Self-study: reading mutations in a 72-residue minibinder against RsmH

The target is bacterial ribosomal RNA small subunit methyltransferase H (RsmH), an enzyme that methylates ribosomal RNA; the chain shown may be one domain of it.
Target sequence: MNTYHIPVMLKETLQFLQVKPKAWYIDANLGGGGHTEGIIKARSKVLGIDLDPEAIREVAKNHHLEVKLINDHLQAISADLILYQSNFAHMGEVVKKLQLDKILGVLFDLGVSSHQLEKPQRGFSFNLEAPLDMRMDPQHMTVTAADLINALHENELTQLIQKYGEERYAKRIAKKIVEERKKQRIATTNHLAQIITSVRPKSKADRTHPATRTFQALRIAVNDELHSLKEALPQVLEVLSPGGRLVVISFHSLEDRIVKNFFKDENKKGSIKIITQKPLIPSEEEVKTNPRSRSGKLRVAEKL
Starting binder sequence: RLSEEEEERIEEQFRRLFEFFRDMFIDQYIDDYDDGDGPSDDDLEEFEKELEEFDERFLEFYKRVIEYLNER

Structure prediction before any mutation:
Amino acid sequence: MNTYHIPVMLKETLQFLQVKPKAWYIDANLGGGGHTEGIIKARSKVLGIDLDPEAIREVAKNHHLEVKLINDHLQAISADLILYQSNFAHMGEVVKKLQLDKILGVLFDLGVSSHQLEKPQRGFSFNLEAPLDMRMDPQHMTVTAADLINALHENELTQLIQKYGEERYAKRIAKKIVEERKKQRIATTNHLAQIITSVRPKSKADRTHPATRTFQALRIAVNDELHSLKEALPQVLEVLSPGGRLVVISFHSLEDRIVKNFFKDENKKGSIKIITQKPLIPSEEEVKTNPRSRSGKLRVAEKL
Amino acid sequence: RLSEEEEERIEEQFRRLFEFFRDMFIDQYIDDYDDGDGPSDDDLEEFEKELEEFDERFLEFYKRVIEYLNER
């Protein structure tokens, strides 16, 4: 087992996917490949999709696959594991291009990978001084978090931070950002985190750093994450075989709401059966050993 | 410095961001009148004006961002 990449809720994920030998499963947000490794150990086949080329390279290395650059995007192909650099919003196109059929499960492990958090130059973490970037695919994306912070007007920043970050101090934070960027362009994660902390200090009741919600908002905006999820979910029903399982692990309420509403609407149409009436959460023991799991919510549906 | 293809991708991305802002504005308007008599004619006129302002704000925002990106 790769201890570097501890997958969130691995047991529950494998159980609810109903992993069967020789069947195809999609790991739509590959990350470190922990769920994919669990599926492969059950002698199943995986299509791993990730927008981040570093995820593709790392998992390919761990599985001794040759990475090829095709049309500026990475692929690694073997009989039982295909790694494909793409936005999961293009899942249907990828499946069609690869001519895969009889897909019995699709997994979305949403959120940032350990790799993205541990590479400070990517700008997803504020523990070390780093460029304020947050692009999941820097080679093909132009707009960074720094661009957003310095270009958006105060009311636009307020709406972004409030709605994407669910941050009650959004107006105060946005006002301070605009004030500070007039003095000096805000270009690093530490600089932004200091600005946020100056008007939203951590209290004894807070469980997260004062900047966490604002960084979430920027990440969602930079990577168009909510739109990508909304576009991907209907495509799952196109690629899944009847009886196949969709498993989604979300890490904030905006993701969870999209998934919950999609399940409700499709269940009403009769296209799916909701397996989990309430989302599953990680055990206290898992949260202790894998802090990334803390906000995880697992929802399962079955294509009819 | 930006290619035409890059500008198109950026426009699509920011149009979706502004559509999110507009949708939140619409949702709040609906919630404000959901419990009662509905909007007056003056309320509807103000709502329509503010919707038109979203379109203008997107164009100004997009131009501003493109100029910023070309200068960085």

All structures and all binding outcomes here are computed by models; none has been measured. The site on the target combines helices, including residues 147 to 164 and 221 to 230, with nearby loops. It offers greasy patches (Val143, Leu148, Leu152, Leu160), an aromatic ring (Tyr164), acids (Asp147, Glu156, Asp224) and bases (Lys163, Arg185, Lys230). The binder lays two helices across it. Helix 1 carries Ile10, Gln13, Phe14, Arg16, Leu17, Phe20, Phe21 and Met24; helix 2 carries Phe61, Arg64, Tyr68 and Leu69, with Arg72 in the loop at its end. Each candidate below is compared with the reference, the best design so far, which at first is the starting binder.

Problem: The first candidate carries the mutation Phe20 to Tyr. Binder Phe20, in helix 1, rests against target Tyr164. What does adding a hydroxyl to this ring do?

Solution: Almost nothing: the candidate scores level with the reference, which stays. Tyr20 still lies against Tyr164 and also reaches Lys163 and Leu226. The ring is kept and the change is small, which may be why the prediction hardly moves.

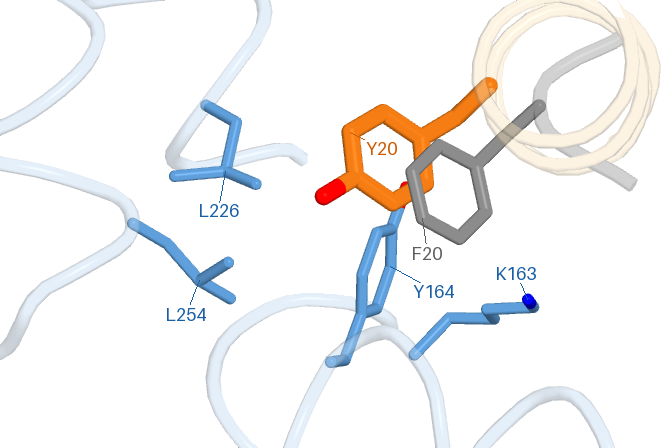
Close-up of Phe20 to Tyr, with the old side chain gray, the new one orange and target residues Lys163, Tyr164, Leu226 and Leu254 blue. Dashes in these pictures mark polar contacts in a single prediction; the text goes by what most predictions agree on, which may be fewer bonds.

Problem: Next comes Phe61 to Arg, in helix 2. Phe61 packs against target Leu152 and Glu156. Can a long, positively charged side chain replace the ring, given that an acid is close by?

Solution: The mutation is predicted to weaken binding, and Phe61 stays in the reference. The model does not settle on a reliable placement for this candidate, so no new contacts can be read. A likely factor is the loss of a greasy ring beside Leu152, which the nearby Glu156 does not appear to make up for.

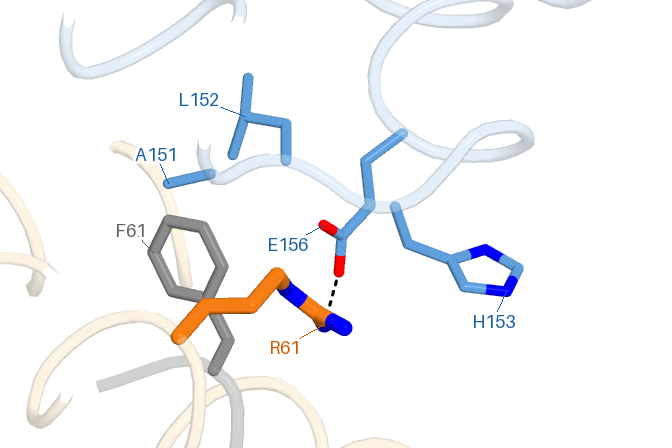
Close-up of Phe61 to Arg near target residues Ala151, Leu152, His153 and Glu156.

Problem: Position 20 returns, now as Phe20 to Asp. The ring against target Tyr164 gives way to a short, negatively charged side chain. Target Lys230 is in the neighborhood, but so is the acidic Asp224. Which matters more?

Solution: This candidate ranks better and becomes the reference, so Asp20 is carried forward. Asp20 hydrogen-bonds to Tyr164, still touches its side chain, and forms a salt bridge with Lys230. The pairing with Lys230 probably outweighs the like charge of Asp224 nearby.

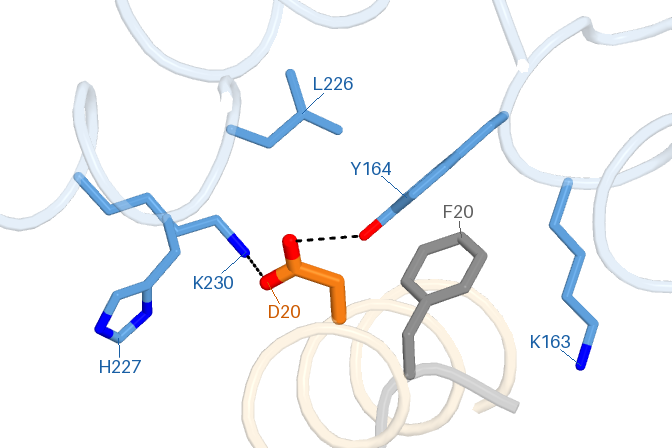
Close-up of Phe20 to Asp with target residues Lys163, Tyr164, Leu226, His227 and Lys230.

Problem: The mutation is Asp27 to Ala, further along helix 1. Asp27 has no lasting contact with the target. Can removing its charge matter at all?

Solution: A predicted gain follows, and Ala27 joins Asp20 in the reference. Ala27 touches nothing on the target either. Elsewhere, binder Phe58 now packs against Asn155, Glu156 and Gln159, while Arg72 no longer packs on Asp147. These shifts accompany the gain, but the contacts at position 27 do not explain it.

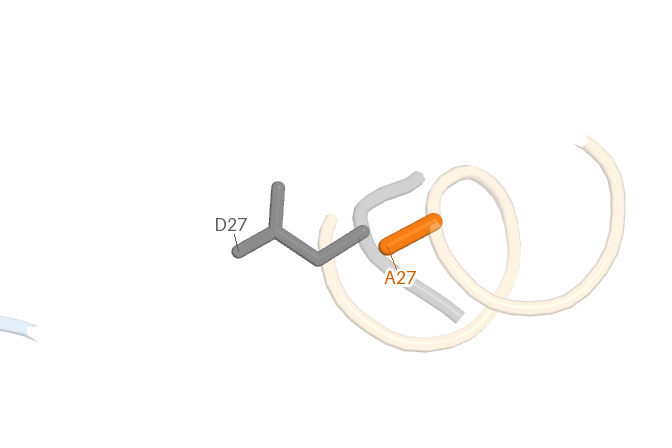
Close-up of Asp27 to Ala, where no target residue is close enough to be drawn.

Problem: Arg9 to Gln alters the start of helix 1. Arg9 only grazes target Thr142. Does a neutral, polar side chain serve better?

Solution: The candidate scores below the reference, so Arg9 remains. Gln9 does gain a hydrogen bond to the backbone of His140, yet Leu17 loses Ala221 and Phe58 loses Asn155 and Glu156. One added hydrogen bond does not guarantee a better prediction, and the contacts leave the cause open.

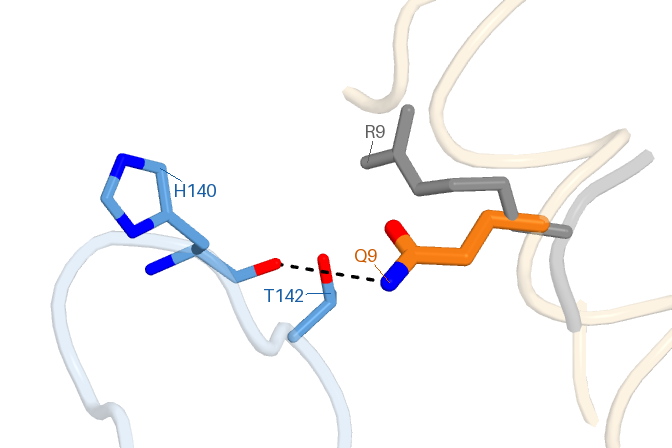
Close-up of Arg9 to Gln near target residues His140 and Thr142.

Problem: In helix 2, Phe54 to Tyr adds a hydroxyl to a ring that has only a marginal contact with target Gln159. Is the edge of the interface indifferent to it?

Solution: No; the mutation is predicted to be damaging, and Phe54 is kept. Tyr54 has no lasting target contact. Arg72 gains a hydrogen bond to the Thr142 backbone and packs on Asp147, while Leu17 loses Ala221 and Phe58 loses Asn155 and Glu156. With gains and losses mixed, no clear reason emerges.

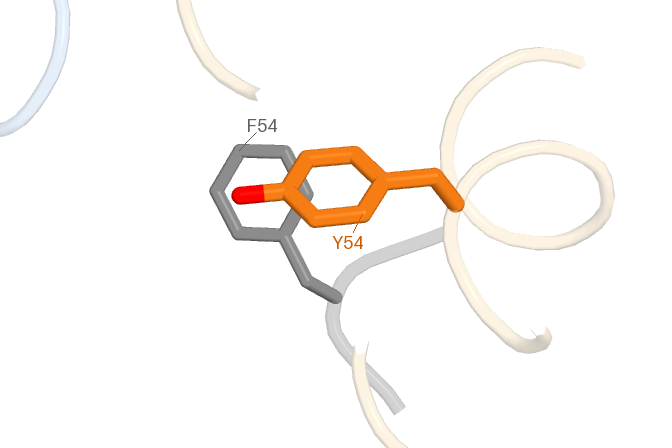
Close-up of Phe54 to Tyr, with the old binder laid onto the new pose and no target residue close enough to be drawn.

Problem: Ile30 to Arg places a long, charged side chain late in helix 1, where Ile30 has no steady contact with the target. Is the position free to change?

Solution: The candidate ranks worse, and Ile30 stays. Arg30 finds no target partner. The changes elsewhere match those seen with Tyr54: Arg72 gains contacts with Thr142 and Asp147, and Leu17 and Phe58 lose some. Ile30 may matter within the binder itself, but the target contacts cannot show that.

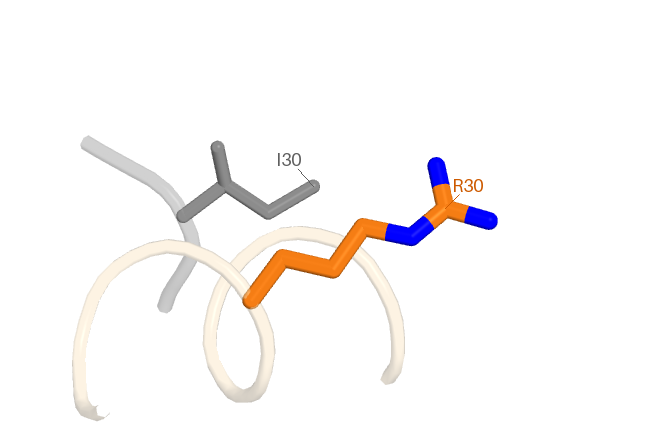
Close-up of Ile30 to Arg, with no target residue close enough to be drawn.

Problem: Leu17 to Ile is a swap between side chains of equal size and different branching. In helix 1, Leu17 packs on target Tyr164 and Ala221. Does shape alone count?

Solution: It seems to: a predicted loss, so Leu17 is retained. Ile17 touches the same two residues, while Phe58 gives up Asn155, Glu156 and Gln159 and Arg72 gains contacts with Thr142 and Asp147. Ile branches closer to the backbone, and that shape may fit less well here.

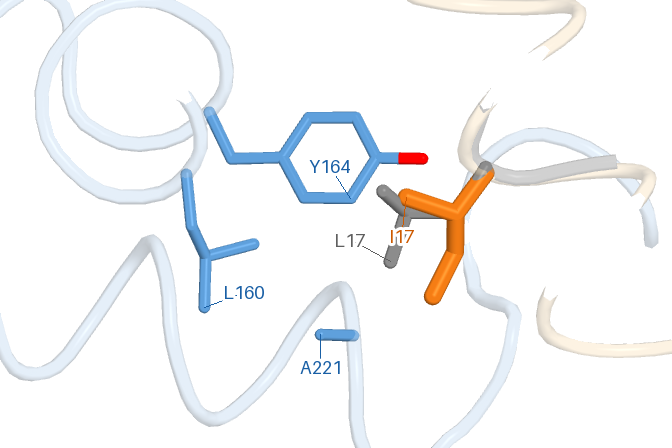
Close-up of Leu17 to Ile with target residues Leu160, Tyr164 and Ala221.

Problem: Near the end of helix 2, Leu69 to Tyr trades a compact greasy side chain for a larger aromatic one. Leu69 packs on target Asp147. Will more surface help?

Solution: The drop is large: this candidate ranks far below the reference, and Leu69 stays. Tyr69 covers Asp147 and Thr142 as well, and Phe18, Phe61 and Arg64 pick up contacts, but Phe21 loses Lys163 and Phe58 loses Asn155 and Glu156. The bulkier ring probably disturbs the fit around it, so a larger contact is not automatically a better one.

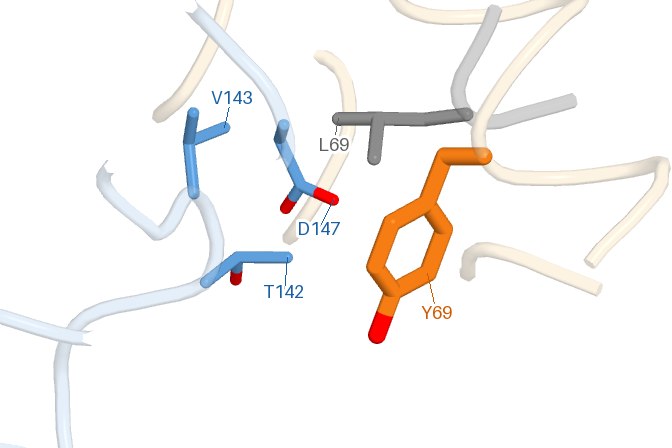
Close-up of Leu69 to Tyr with target residues Thr142, Val143 and Asp147.

Problem: Arg64 to Ile removes a charge from helix 2. Arg64 packs on target His153 and Glu156 and forms a salt bridge with Glu156. Can a greasy side chain stand in?

Solution: It is tolerated, with no real change in the prediction, and the reference keeps Arg64. Ile64 packs on Leu152, His153 and Glu156, and binder Arg57 now makes a salt bridge with Glu156. Greasy packing and the substitute charge pair may together offset the loss.

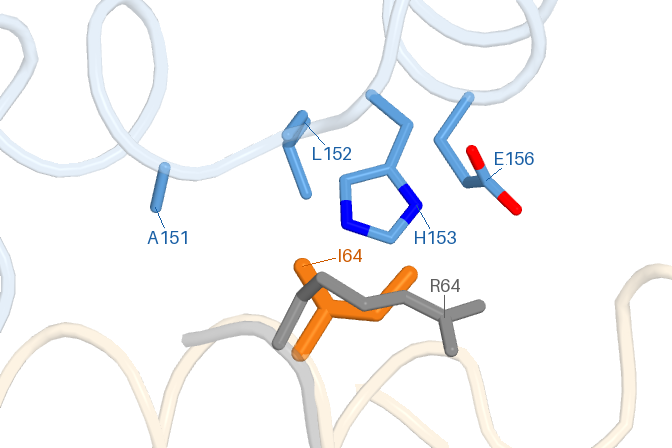
Close-up of Arg64 to Ile with target residues Ala151, Leu152, His153 and Glu156.

Problem: Gln13 to Ser shortens a polar side chain in helix 1. Gln13 hydrogen-bonds to the backbone of target Ala221 and Val222 and packs on Asp224. Is being polar enough?

Solution: Apparently not, since the candidate scores below the reference and Gln13 is kept. Ser13 only brushes Ala221 and Asp224, and the backbone hydrogen bonds are gone. Ser is probably too short to reach them, though contacts of Leu17 and Phe58 are lost too.

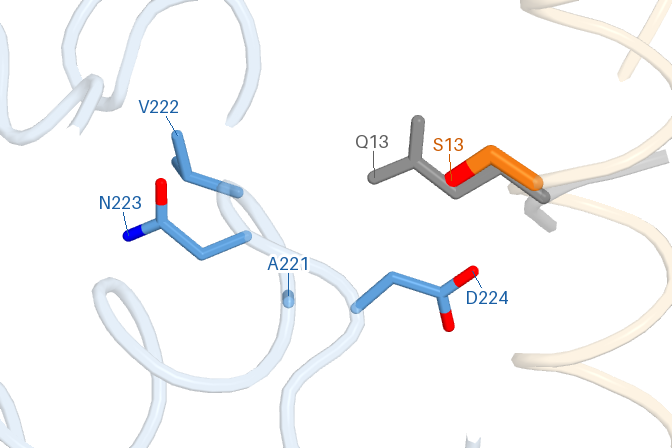
Close-up of Gln13 to Ser with target residues Ala221, Val222, Asn223 and Asp224.

Problem: Arg72 to His changes the loop after helix 2. Arg72 forms a salt bridge with target Asp147 but sits near the like-charged Arg185. What is that salt bridge worth?

Solution: Little, by this prediction: the two designs rank about equal, and Arg72 remains in the reference. His72 holds no steady target contact. The nearby Arg185 may already offset much of the benefit of pairing with Asp147.

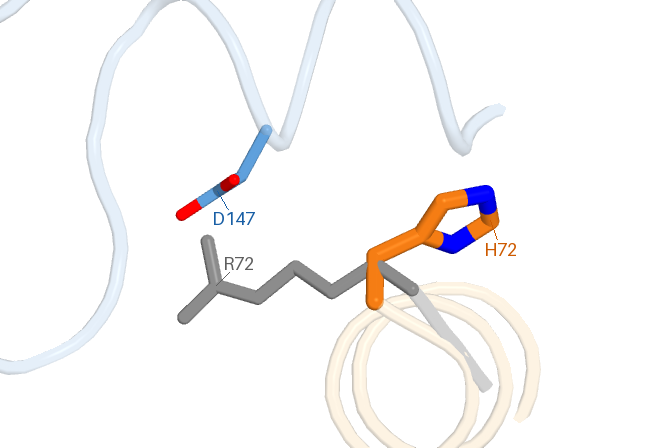
Close-up of Arg72 to His near target residue Asp147.

Problem: Position 64 is tried again, as Arg64 to Asn. The reference Arg64 still packs on target His153 and Glu156 and pairs with Glu156. Does a short polar side chain do as well as Ile did?

Solution: It does not; the mutation is predicted to weaken binding, and Arg64 stays. Asn64 has no steady target contact. Phe18 and Phe21 gain contacts around Glu156, but Asp20 loses its salt bridge with Lys230 and Phe21 loses Lys163 and Tyr164. Asn probably offers neither the reach and charge of Arg nor the greasy surface of Ile.

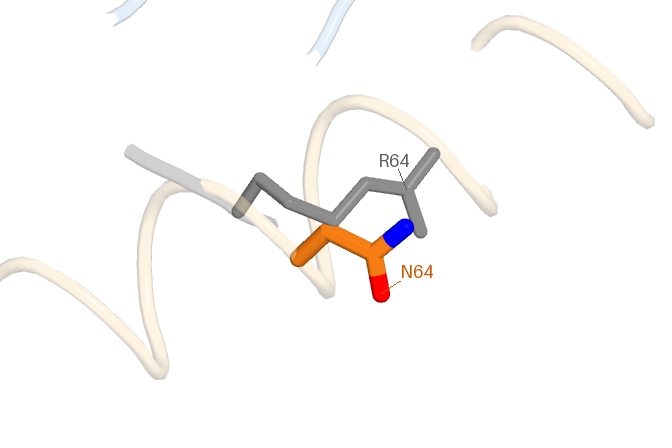
Close-up of Arg64 to Asn, with the old binder laid onto the new pose and no target residue close enough to be drawn.

Problem: Leu17 to Met puts a longer, unbranched greasy side chain against target Tyr164 and Ala221. How does it compare with Leu?

Solution: It is predicted to be advantageous, and Met17 enters the reference beside Asp20 and Ala27. Met17 touches the same two residues. Arg64 adds packing on Ala151, while Glu60 comes near the like-charged Glu156 and Phe58 loses Asn155, Glu156 and Gln159. Met's flexible, unbranched shape may suit this spot better, although the list of contacts alone does not prove it.

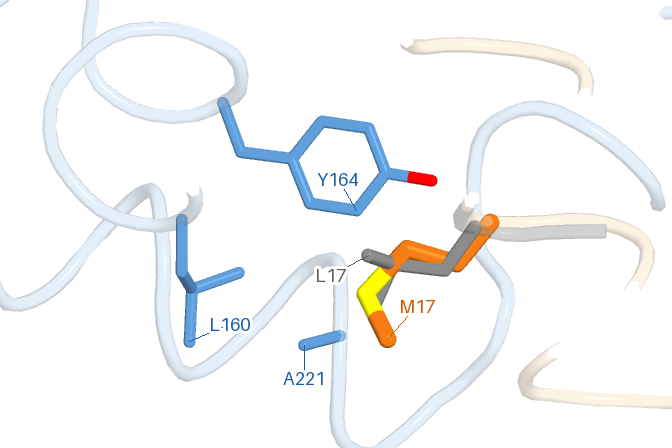
Close-up of Leu17 to Met with target residues Leu160, Tyr164 and Ala221.

Problem: Ile30 to Arg is repeated on the updated reference, where Ile30 still has no steady target contact. Does the new background change the answer?

Solution: No, it again ranks worse, and Ile30 is kept. Arg30 still has no target partner. Arg72 gains contacts with Thr142 and Asp147, while Arg64 loses packing on Ala151 and Leu152. The target contacts still do not identify a cause, but the result holds in both backgrounds.

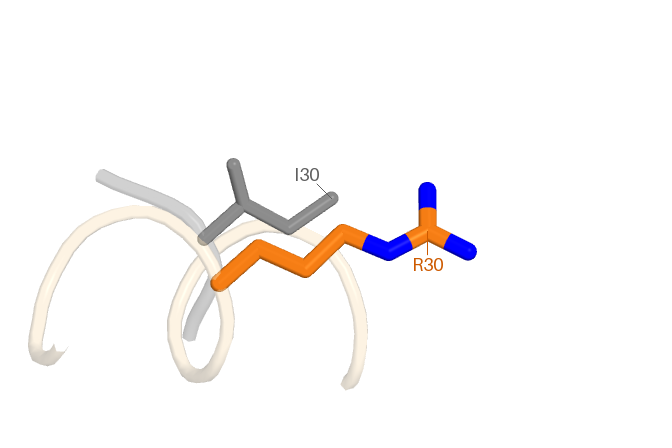
Close-up of Ile30 to Arg in the updated background, with no target residue close enough to be drawn.

The best design overall is therefore the starting binder with Phe20 to Asp, Asp27 to Ala and Leu17 to Met, and it is predicted to rank far better than the start.
Final binder sequence: RLSEEEEERIEEQFRRMFEDFRDMFIAQYIDDYDDGDGPSDDDLEEFEKELEEFDERFLEFYKRVIEYLNER

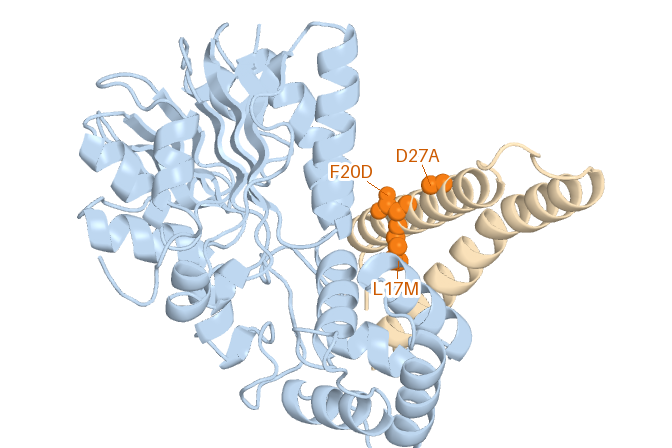
The whole final complex, with the target pale blue, the binder pale orange and the side chains that differ from the start as orange spheres.

What does this target want from a binder? The predictions favor an acid at position 20, where it can meet Tyr164 and Lys230, and an unbranched greasy side chain at 17, with Met above Leu and Leu above Ile. Position 13 wants a polar side chain long enough to reach the backbone at Ala221 and Val222. In helix 2, position 61 favors a greasy ring over Arg near Leu152, and position 69 favors compact Leu over Tyr beside Asp147. Position 64 accepts Arg or Ile, but not the short, polar Asn.

Other residues carry the modelled interface without having been tested: Ile10 and Phe14 near Val143, Arg16 paired with Asp224, Phe21 and Met24 around Lys163 and Tyr164, and Tyr68 near Asp147 and Arg185. Keeping them is the cautious choice. Arg72 looks replaceable.

Residues away from the target still count. The predictions favor Ala over Asp at 27 and disfavor Arg at 30, for reasons the contacts do not reveal. Nor is counting contacts a safe guide: Phe58 loses the same three partners with Ile17, which ranks worse, and with Met17, which ranks better.